Shaping a nanobody against a bacterial DUF2283 protein

The starting design is a 124-residue nanobody that lies across strands, helices and loops of its target, a bacterial DUF2283 domain-containing protein. Every structure and outcome here is computed, and none comes from an assay.

Target: MEAIEYDYIEEADILEIFFERGEATGAVPVAEHVTLRFRREDGRPLSLILENFTYLVQAIEPGPRSFPLTREEWPPELEDSIIKMLTTPPVNQFLKVLTYQESPQAGQAIPIVYVTNSRRFEDILAPAA

Starting nanobody: DVQLVESGGGLVQPGGSLRLSCAYSGSIYSINAVDWYRQAPGKERELVAGILKSILTGADSTNYADSVKGRFTISRDSAKNTVYLQMNSLKPEDTAVYYCNAALPVRGYVKEYWGQGTQVTVSS

In silico complex, binder last:
Amino acid sequence: MEAIEYDYIEEADILEIFFERGEATGAVPVAEHVTLRFRREDGRPLSLILENFTYLVQAIEPGPRSFPLTREEWPPELEDSIIKMLTTPPVNQFLKVLTYQESPQAGQAIPIVYVTNSRRFEDILAPAA
Amino acid sequence: DVQLVESGGGLVQPGGSLRLSCAYSGSIYSINAVDWYRQAPGKERELVAGILKSILTGADSTNYADSVKGRFTISRDSAKNTVYLQMNSLKPEDTAVYYCNAALPVRGYVKEYWGQGTQVTVSS
């Protein structure tokens, strides 16, 4: 359970981060470029798929890019489980959920995600050691 | 701008306790998540505990790494702009530099802030 595995398909610029072996019985788009695969039966995350991976982890000002959650695409009965997976380890070691509000007086806050601690991915993209 | 200052680290015997503090200041009206990370020599920085405003309920929600569940407790005193990490039943493998992290969402991006770290050493 503690051994994180990575599979980077360079020609497609897709990284899959595996947390646990097993057959996924659920998958949802978390946000643009980000898919969570999981086991519906016990709410365990199995992997994250990051498309446009180099774009997602690019070091830019003022910081990592963020993307709105695509919660409207999730089965309503799974929403609580998906939020729990996104906000606890191991998933939150890589992907963080926050709320964005343009000002304190603005209307609704928007849930967003971003890839955190992107320095760890430098080794994945580097030539073999 | 946001500043984070950790304190409370030190040397402690196995089985002992420490309380870490992360005081944050600056333009902070929108900070809704503060996390503790740790990094032992030769290892990657890992998330230990987090506290965030739940997007479902609006109340603070906490999460923990499996290795610290039941021993560590994260809490927030919003009046003091401080997050605490209470560490009980400390083990030698808890030895690390502990960092607090806060994220400030802006339009299309997130500004991440890290403290300088506080050393925790668990040794006989």

Numbering is sequential along each chain, without an antibody scheme. The binder's CDR3 follows the target's I60 to S66 loop and reaches its strand residues L98, Y100 and Y114. CDR1 meets target K96 and T99, CDR2 rests on the helix carrying target I83, and the framework touches the target between T87 and Q93. Each variant changes the running best, initially this design.

1. Does N to D at position 32 affect binding? Prediction: it doesn't appear to. Both side chains hydrogen-bond to target T99, so the added charge seems tolerated without benefit. N32 stays.

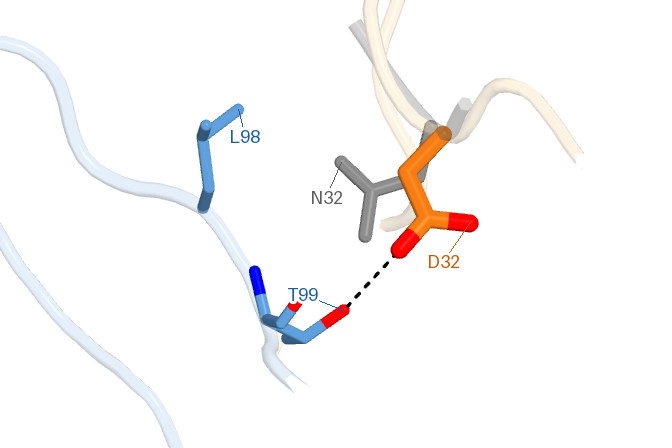
N to D at position 32 near target L98 and T99, with the old side chain gray, the new one orange and target residues blue. The close-ups each come from a single predicted structure, whose polar contacts are dashed; the text follows the consensus of the predictions, so the two can differ.

2. Does binding go down with Y to F at position 29, N to R at 32 and Y to E at 109? Prediction: yes, sharply. No reliable pose emerges. In the running best, Y29 touches target S103 and P104, N32 bonds to target T99, and Y109 lies against target I60, P62, P64 and R65. Glutamate may suit that largely nonpolar surface poorly, but no change is isolated.

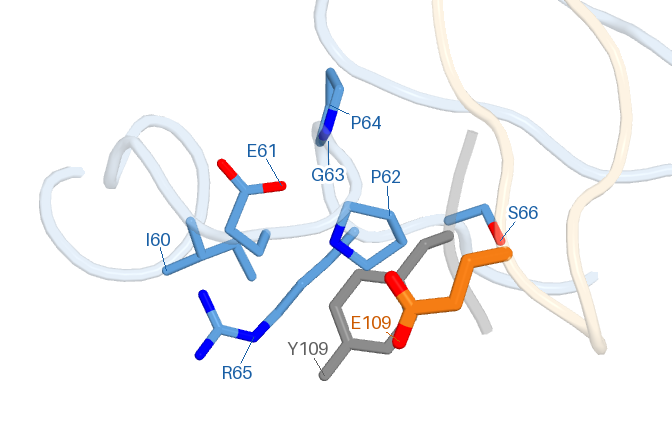
Y to E at position 109, laid onto the earlier pose beside target I60 to S66.

3. Is binding gained or reduced with R to D at position 107 and V to W at 110? Prediction: greatly reduced. The variant has no dependable pose. Binder R107 only grazes the target, whereas V110 pairs backbones with target P64 and nestles against target L98 and Y114. Tryptophan may be too large there, though the charge reversal could contribute.

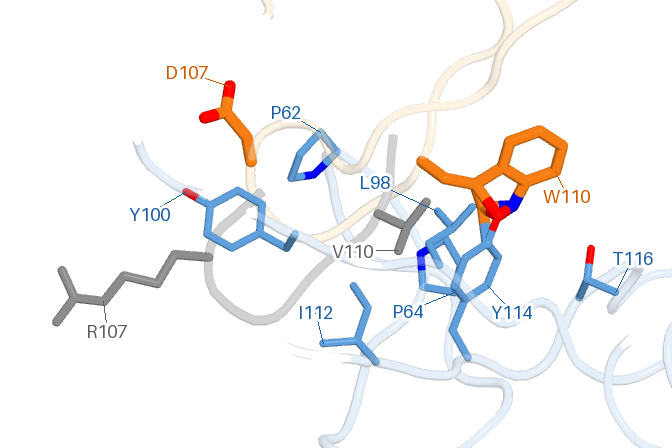
V to W at position 110 and R to D at 107, with target P64, L98, Y100 and Y114.

4. Do A to V at position 33 and L to Y at 56 make a stronger, weaker or unchanged binder? Prediction: stronger, and this becomes the running best. Valine settles against target L98, which alanine hardly reaches. Tyrosine keeps leucine's contact with target I83 and adds a hydrogen bond to target E79. Either gain could outweigh the packing lost elsewhere on target V97 and L98.

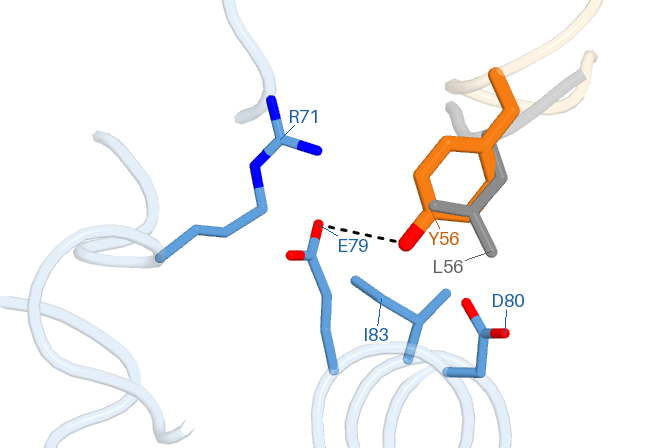
L to Y at position 56, with target R71, E79, D80 and I83.

5. Do N to T at position 32, P to V at 105 and Y to L at 109 improve on the running best? Prediction: no, binding declines. Threonine still bonds to target T99 but leaves target L98, and valine adds target I112. Leucine loses target P64 and the backbone bond to target S66. These mixed shifts single out no cause.

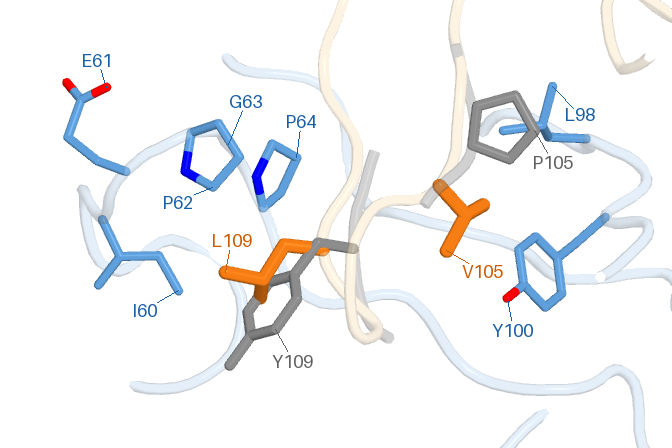
Y to L at position 109 and P to V at 105, with target I60 to P64, L98 and Y100.

6. Are Y to I at position 29 and R to I at 107 harmful or helpful? Prediction: harmful. Position 29 lets go of target P104, while 107 keeps target Y100 but loses its salt bridge to target E102. Neighbouring CDR3 contacts with target P64 and S66 also slip, so the salt bridge need not be the cause.

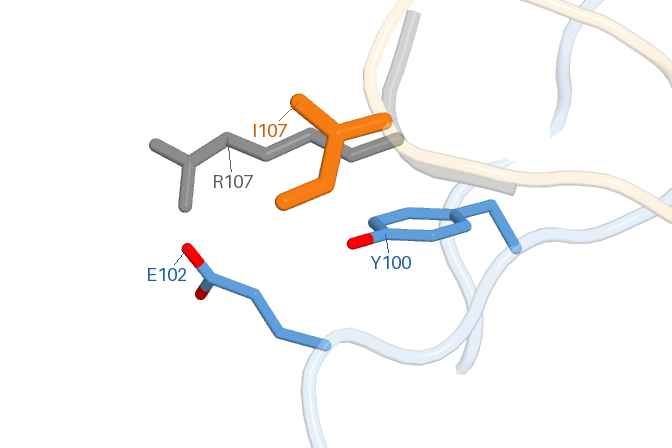
R to I at position 107, with target Y100 and E102.

7. Do Y to H at position 109 and E to A at 112 affect binding? Prediction: they seem to, weakening it greatly. Histidine keeps most of tyrosine's loop contacts, but alanine loses glutamate's hydrogen bonds to target Y114 and T116. That loss is a plausible cause, although it is not isolated and contacts with target I83 and Q93 also loosen.

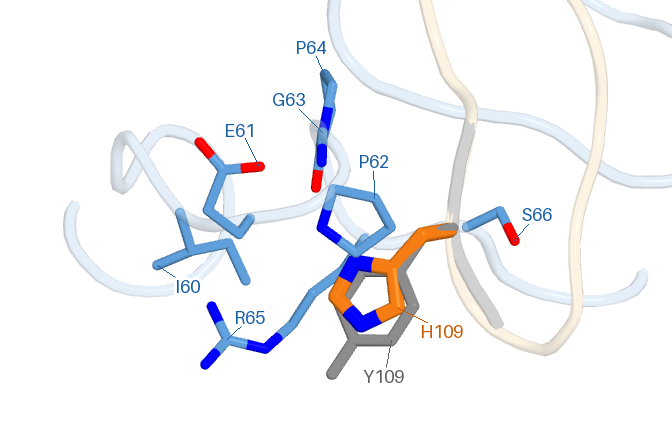
Y to H at position 109, beside target I60 to S66.

8. Does binding drop after Y to Q at position 29 and Y to F at 109? Prediction: no, it stays level, and the running best stands. Glutamine gives up target P104, while phenylalanine reproduces tyrosine's loop contacts. Neither the ring at 29 nor the hydroxyl at 109 appears essential.

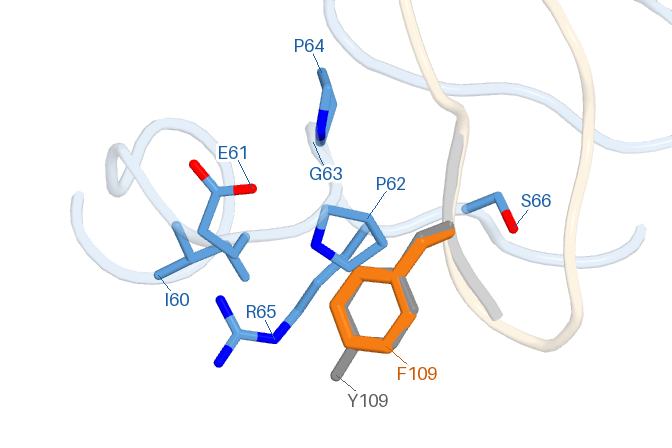
Y to F at position 109, beside target I60 to S66.

9. Is binding gained or reduced with V to F at position 110? Prediction: greatly reduced. This change alone leaves no trustworthy pose. Valine sits against target Y114 while its backbone bonds to target P64. As with tryptophan, a bulky ring probably cannot fit without pushing those backbones apart.

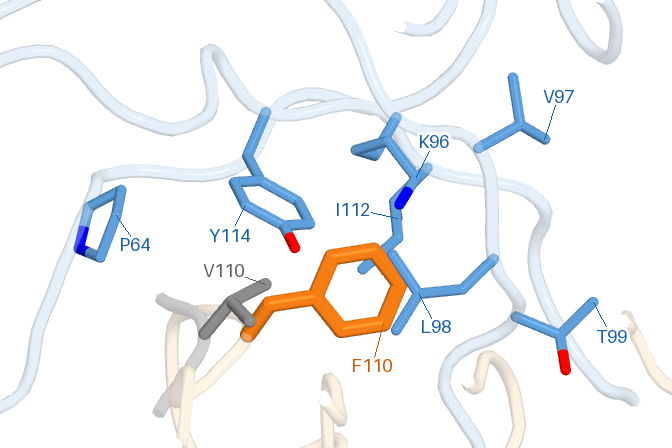
V to F at position 110, laid onto the earlier pose near target P64, L98 and Y114.

10. Where do I to F at position 55, Y to L at 109 and K to R at 111 belong: stronger, weaker or unchanged? Prediction: unchanged, so none is kept. Phenylalanine adds target R71, leucine loses target I60 and P64, and arginine touches target P62 as lysine does. Gains and losses may cancel.

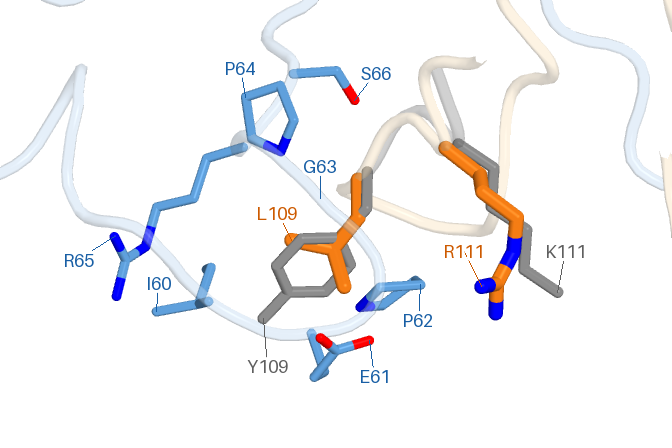
Y to L at position 109 and K to R at 111, beside target I60 to S66.

11. Does binding improve with A to Q at position 103, R to F at 107 and Y to G at 109? Prediction: no, it declines steeply. No convincing pose is found. The changes enlarge a small residue facing target Y114, remove the charge that pairs with target E102, and strip the ring lying along the target's loop. Any could matter.

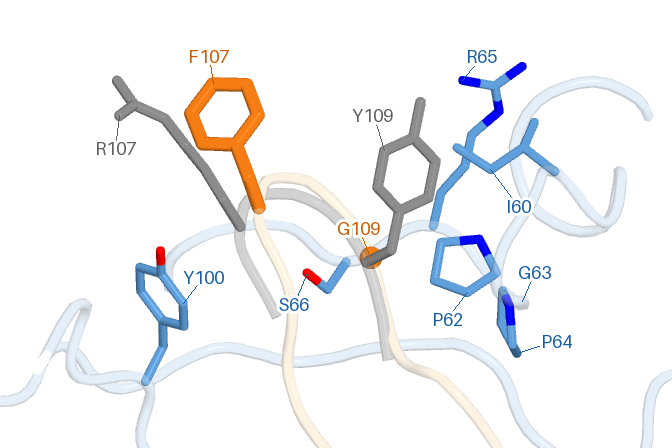
Y to G at position 109 and R to F at 107, with target I60, P62, R65 and Y100.

12. Do I to M at position 55, Y to L at 56 and Y to I at 109 harm or help the complex? Prediction: they harm it. Methionine trades target T99 for L69 and V97, leucine forfeits the hydrogen bond to target E79, and isoleucine trades target P64 and R65 for G63. This fits a useful role for either tyrosine without proving it.

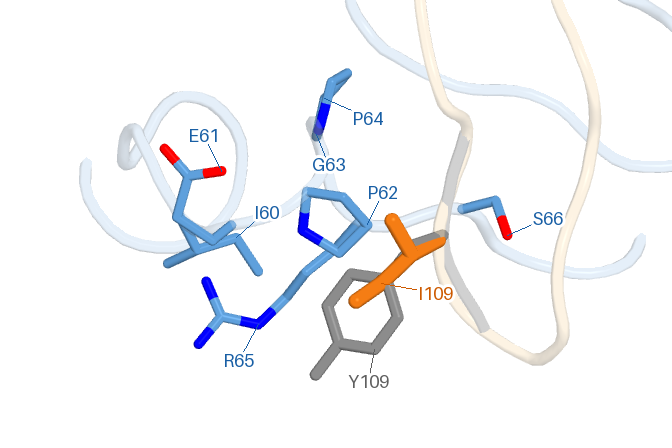
Y to I at position 109, beside target I60 to S66.

13. Do A to Q at position 103 and Y to G at 109 affect binding? Prediction: they seem to, and it weakens drastically. The pose is again uncertain, even with binder R107 intact. Glutamine may crowd target Y114, or glycine may leave CDR3 too flexible and the target's loop uncovered.

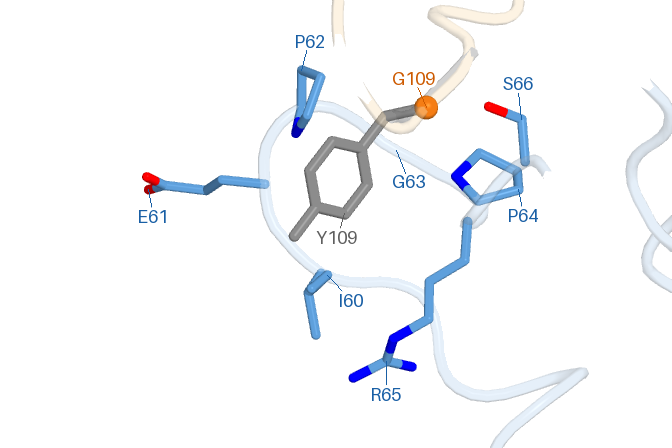
Y to G at position 109, beside target I60 to S66.

14. Does binding go down after L to R at position 104? Prediction: no, it goes up, giving a new running best. Neither side chain makes lasting contact with the target. Binder E112 gains a hydrogen bond to the backbone of target N117, which suggests an indirect effect, but the contacts do not show how.

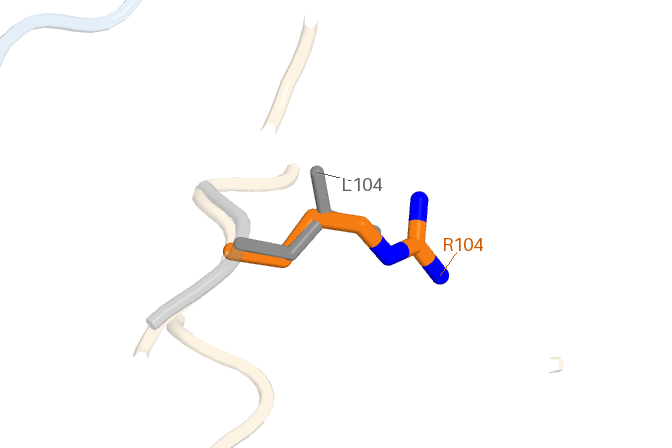
L to R at position 104, with no target residue close enough to draw.

15. Is binding gained or reduced with K to T at position 111? Prediction: neither, and K111 stays. Lysine leans on target P62, which the shorter threonine only brushes, and binder Y109 loses target P64. These contacts seem to contribute little here.

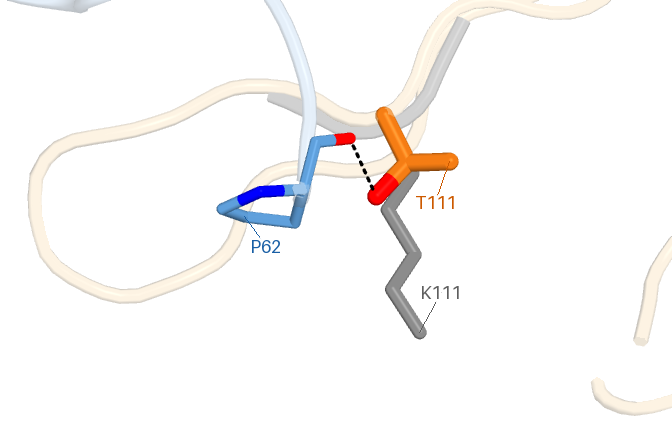
K to T at position 111, with target P62.

16. Is the binder stronger, weaker or unchanged with L to F at position 52, R to S at 107 and K to L at 111? Prediction: stronger, and all three join the running best. Phenylalanine rests on target T87, which the old leucine only skims. Position 111 keeps target P62, while serine gives up the apparently dispensable salt bridge to target E102. Framework Y37 and E44 also gain contacts with target Q93 and Y6, respectively. No single change can take the credit.

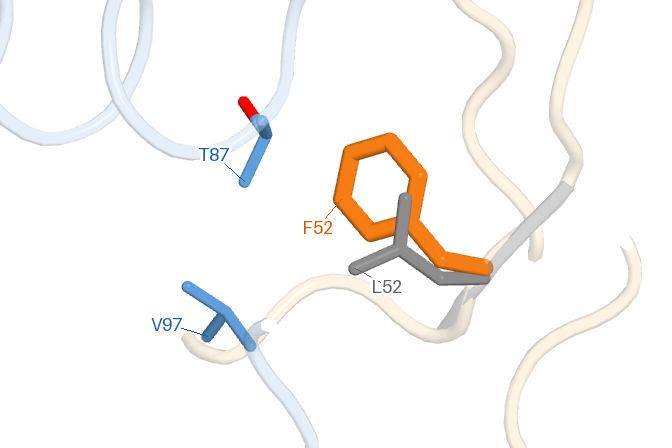
L to F at position 52, with target T87 and V97.

17. Does V to L at position 106 improve on the running best? Prediction: no, binding is on a par, so V106 stays. The longer leucine turns a glancing touch on target P62 into packing, and binder S107 settles on target Y100. The contacts do not explain why no benefit follows.

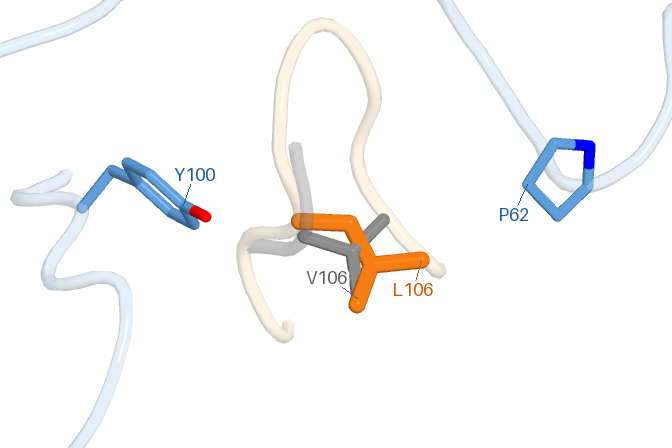
V to L at position 106, with target P62 and Y100.

18. Is N to D at position 32 harmful or helpful in this newer background? Prediction: roughly neutral, and N32 stays. Asparagine touches target L98 and hydrogen-bonds to target T99, while aspartate scarcely reaches T99. Those contacts may be dispensable, or offset by binder E112 newly resting on target N117.

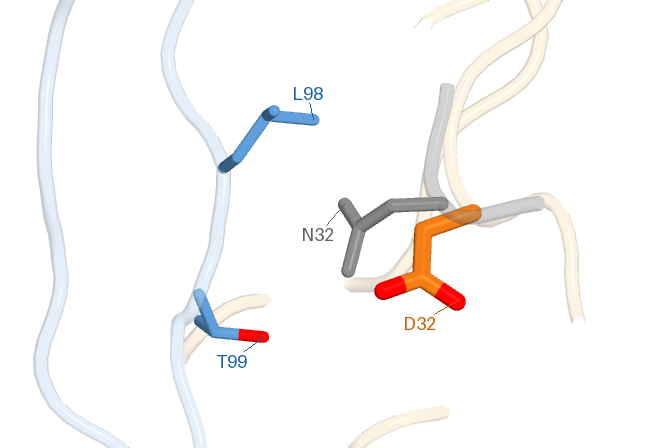
N to D at position 32, with target L98 and T99.

The overall best is variant 16, predicted to bind far better than the start. It carries V33, F52, Y56, R104, S107 and L111.

Final nanobody: DVQLVESGGGLVQPGGSLRLSCAYSGSIYSINVVDWYRQAPGKERELVAGIFKSIYTGADSTNYADSVKGRFTISRDSAKNTVYLQMNSLKPEDTAVYYCNAARPVSGYVLEYWGQGTQVTVSS

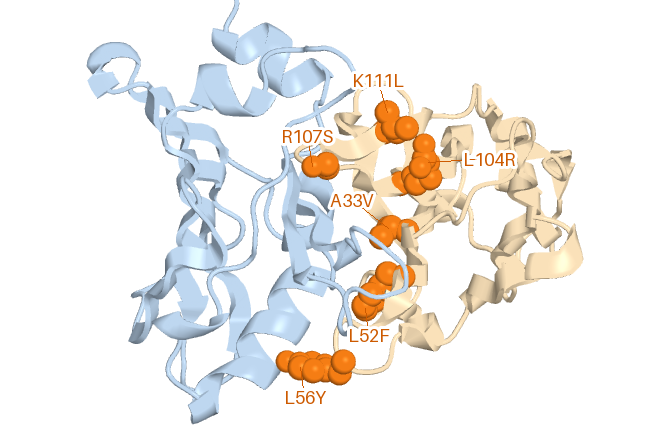
The final complex, with the target pale blue, the binder pale orange and side chains that differ from the start as orange spheres.

The predictions favor a CDR3 whose backbone at G108 and V110 pairs with target S66 and P64. The clearest preference is for compact valine at 110 over a large aromatic. Combined changes also point to tyrosine or phenylalanine at 109, small alanine at 103, and glutamate at 112 to hydrogen-bond with target Y114 and T116.

Around that core, the favored binder puts V33 on target L98, F52 on target T87 and Y56 against target E79 and I83, though none is tested alone. R104 helps without steady contact. The salt bridge from binder D35 to target K96 and the framework contacts of L47 and N63 appear in both the first and final designs but are never varied. Positions 29, 32, 106 and 111 tolerate some substitution. The predictions argue against bulky rings at 110 and, less directly, against glycine or glutamate at 109, glutamine at 103 and alanine at 112.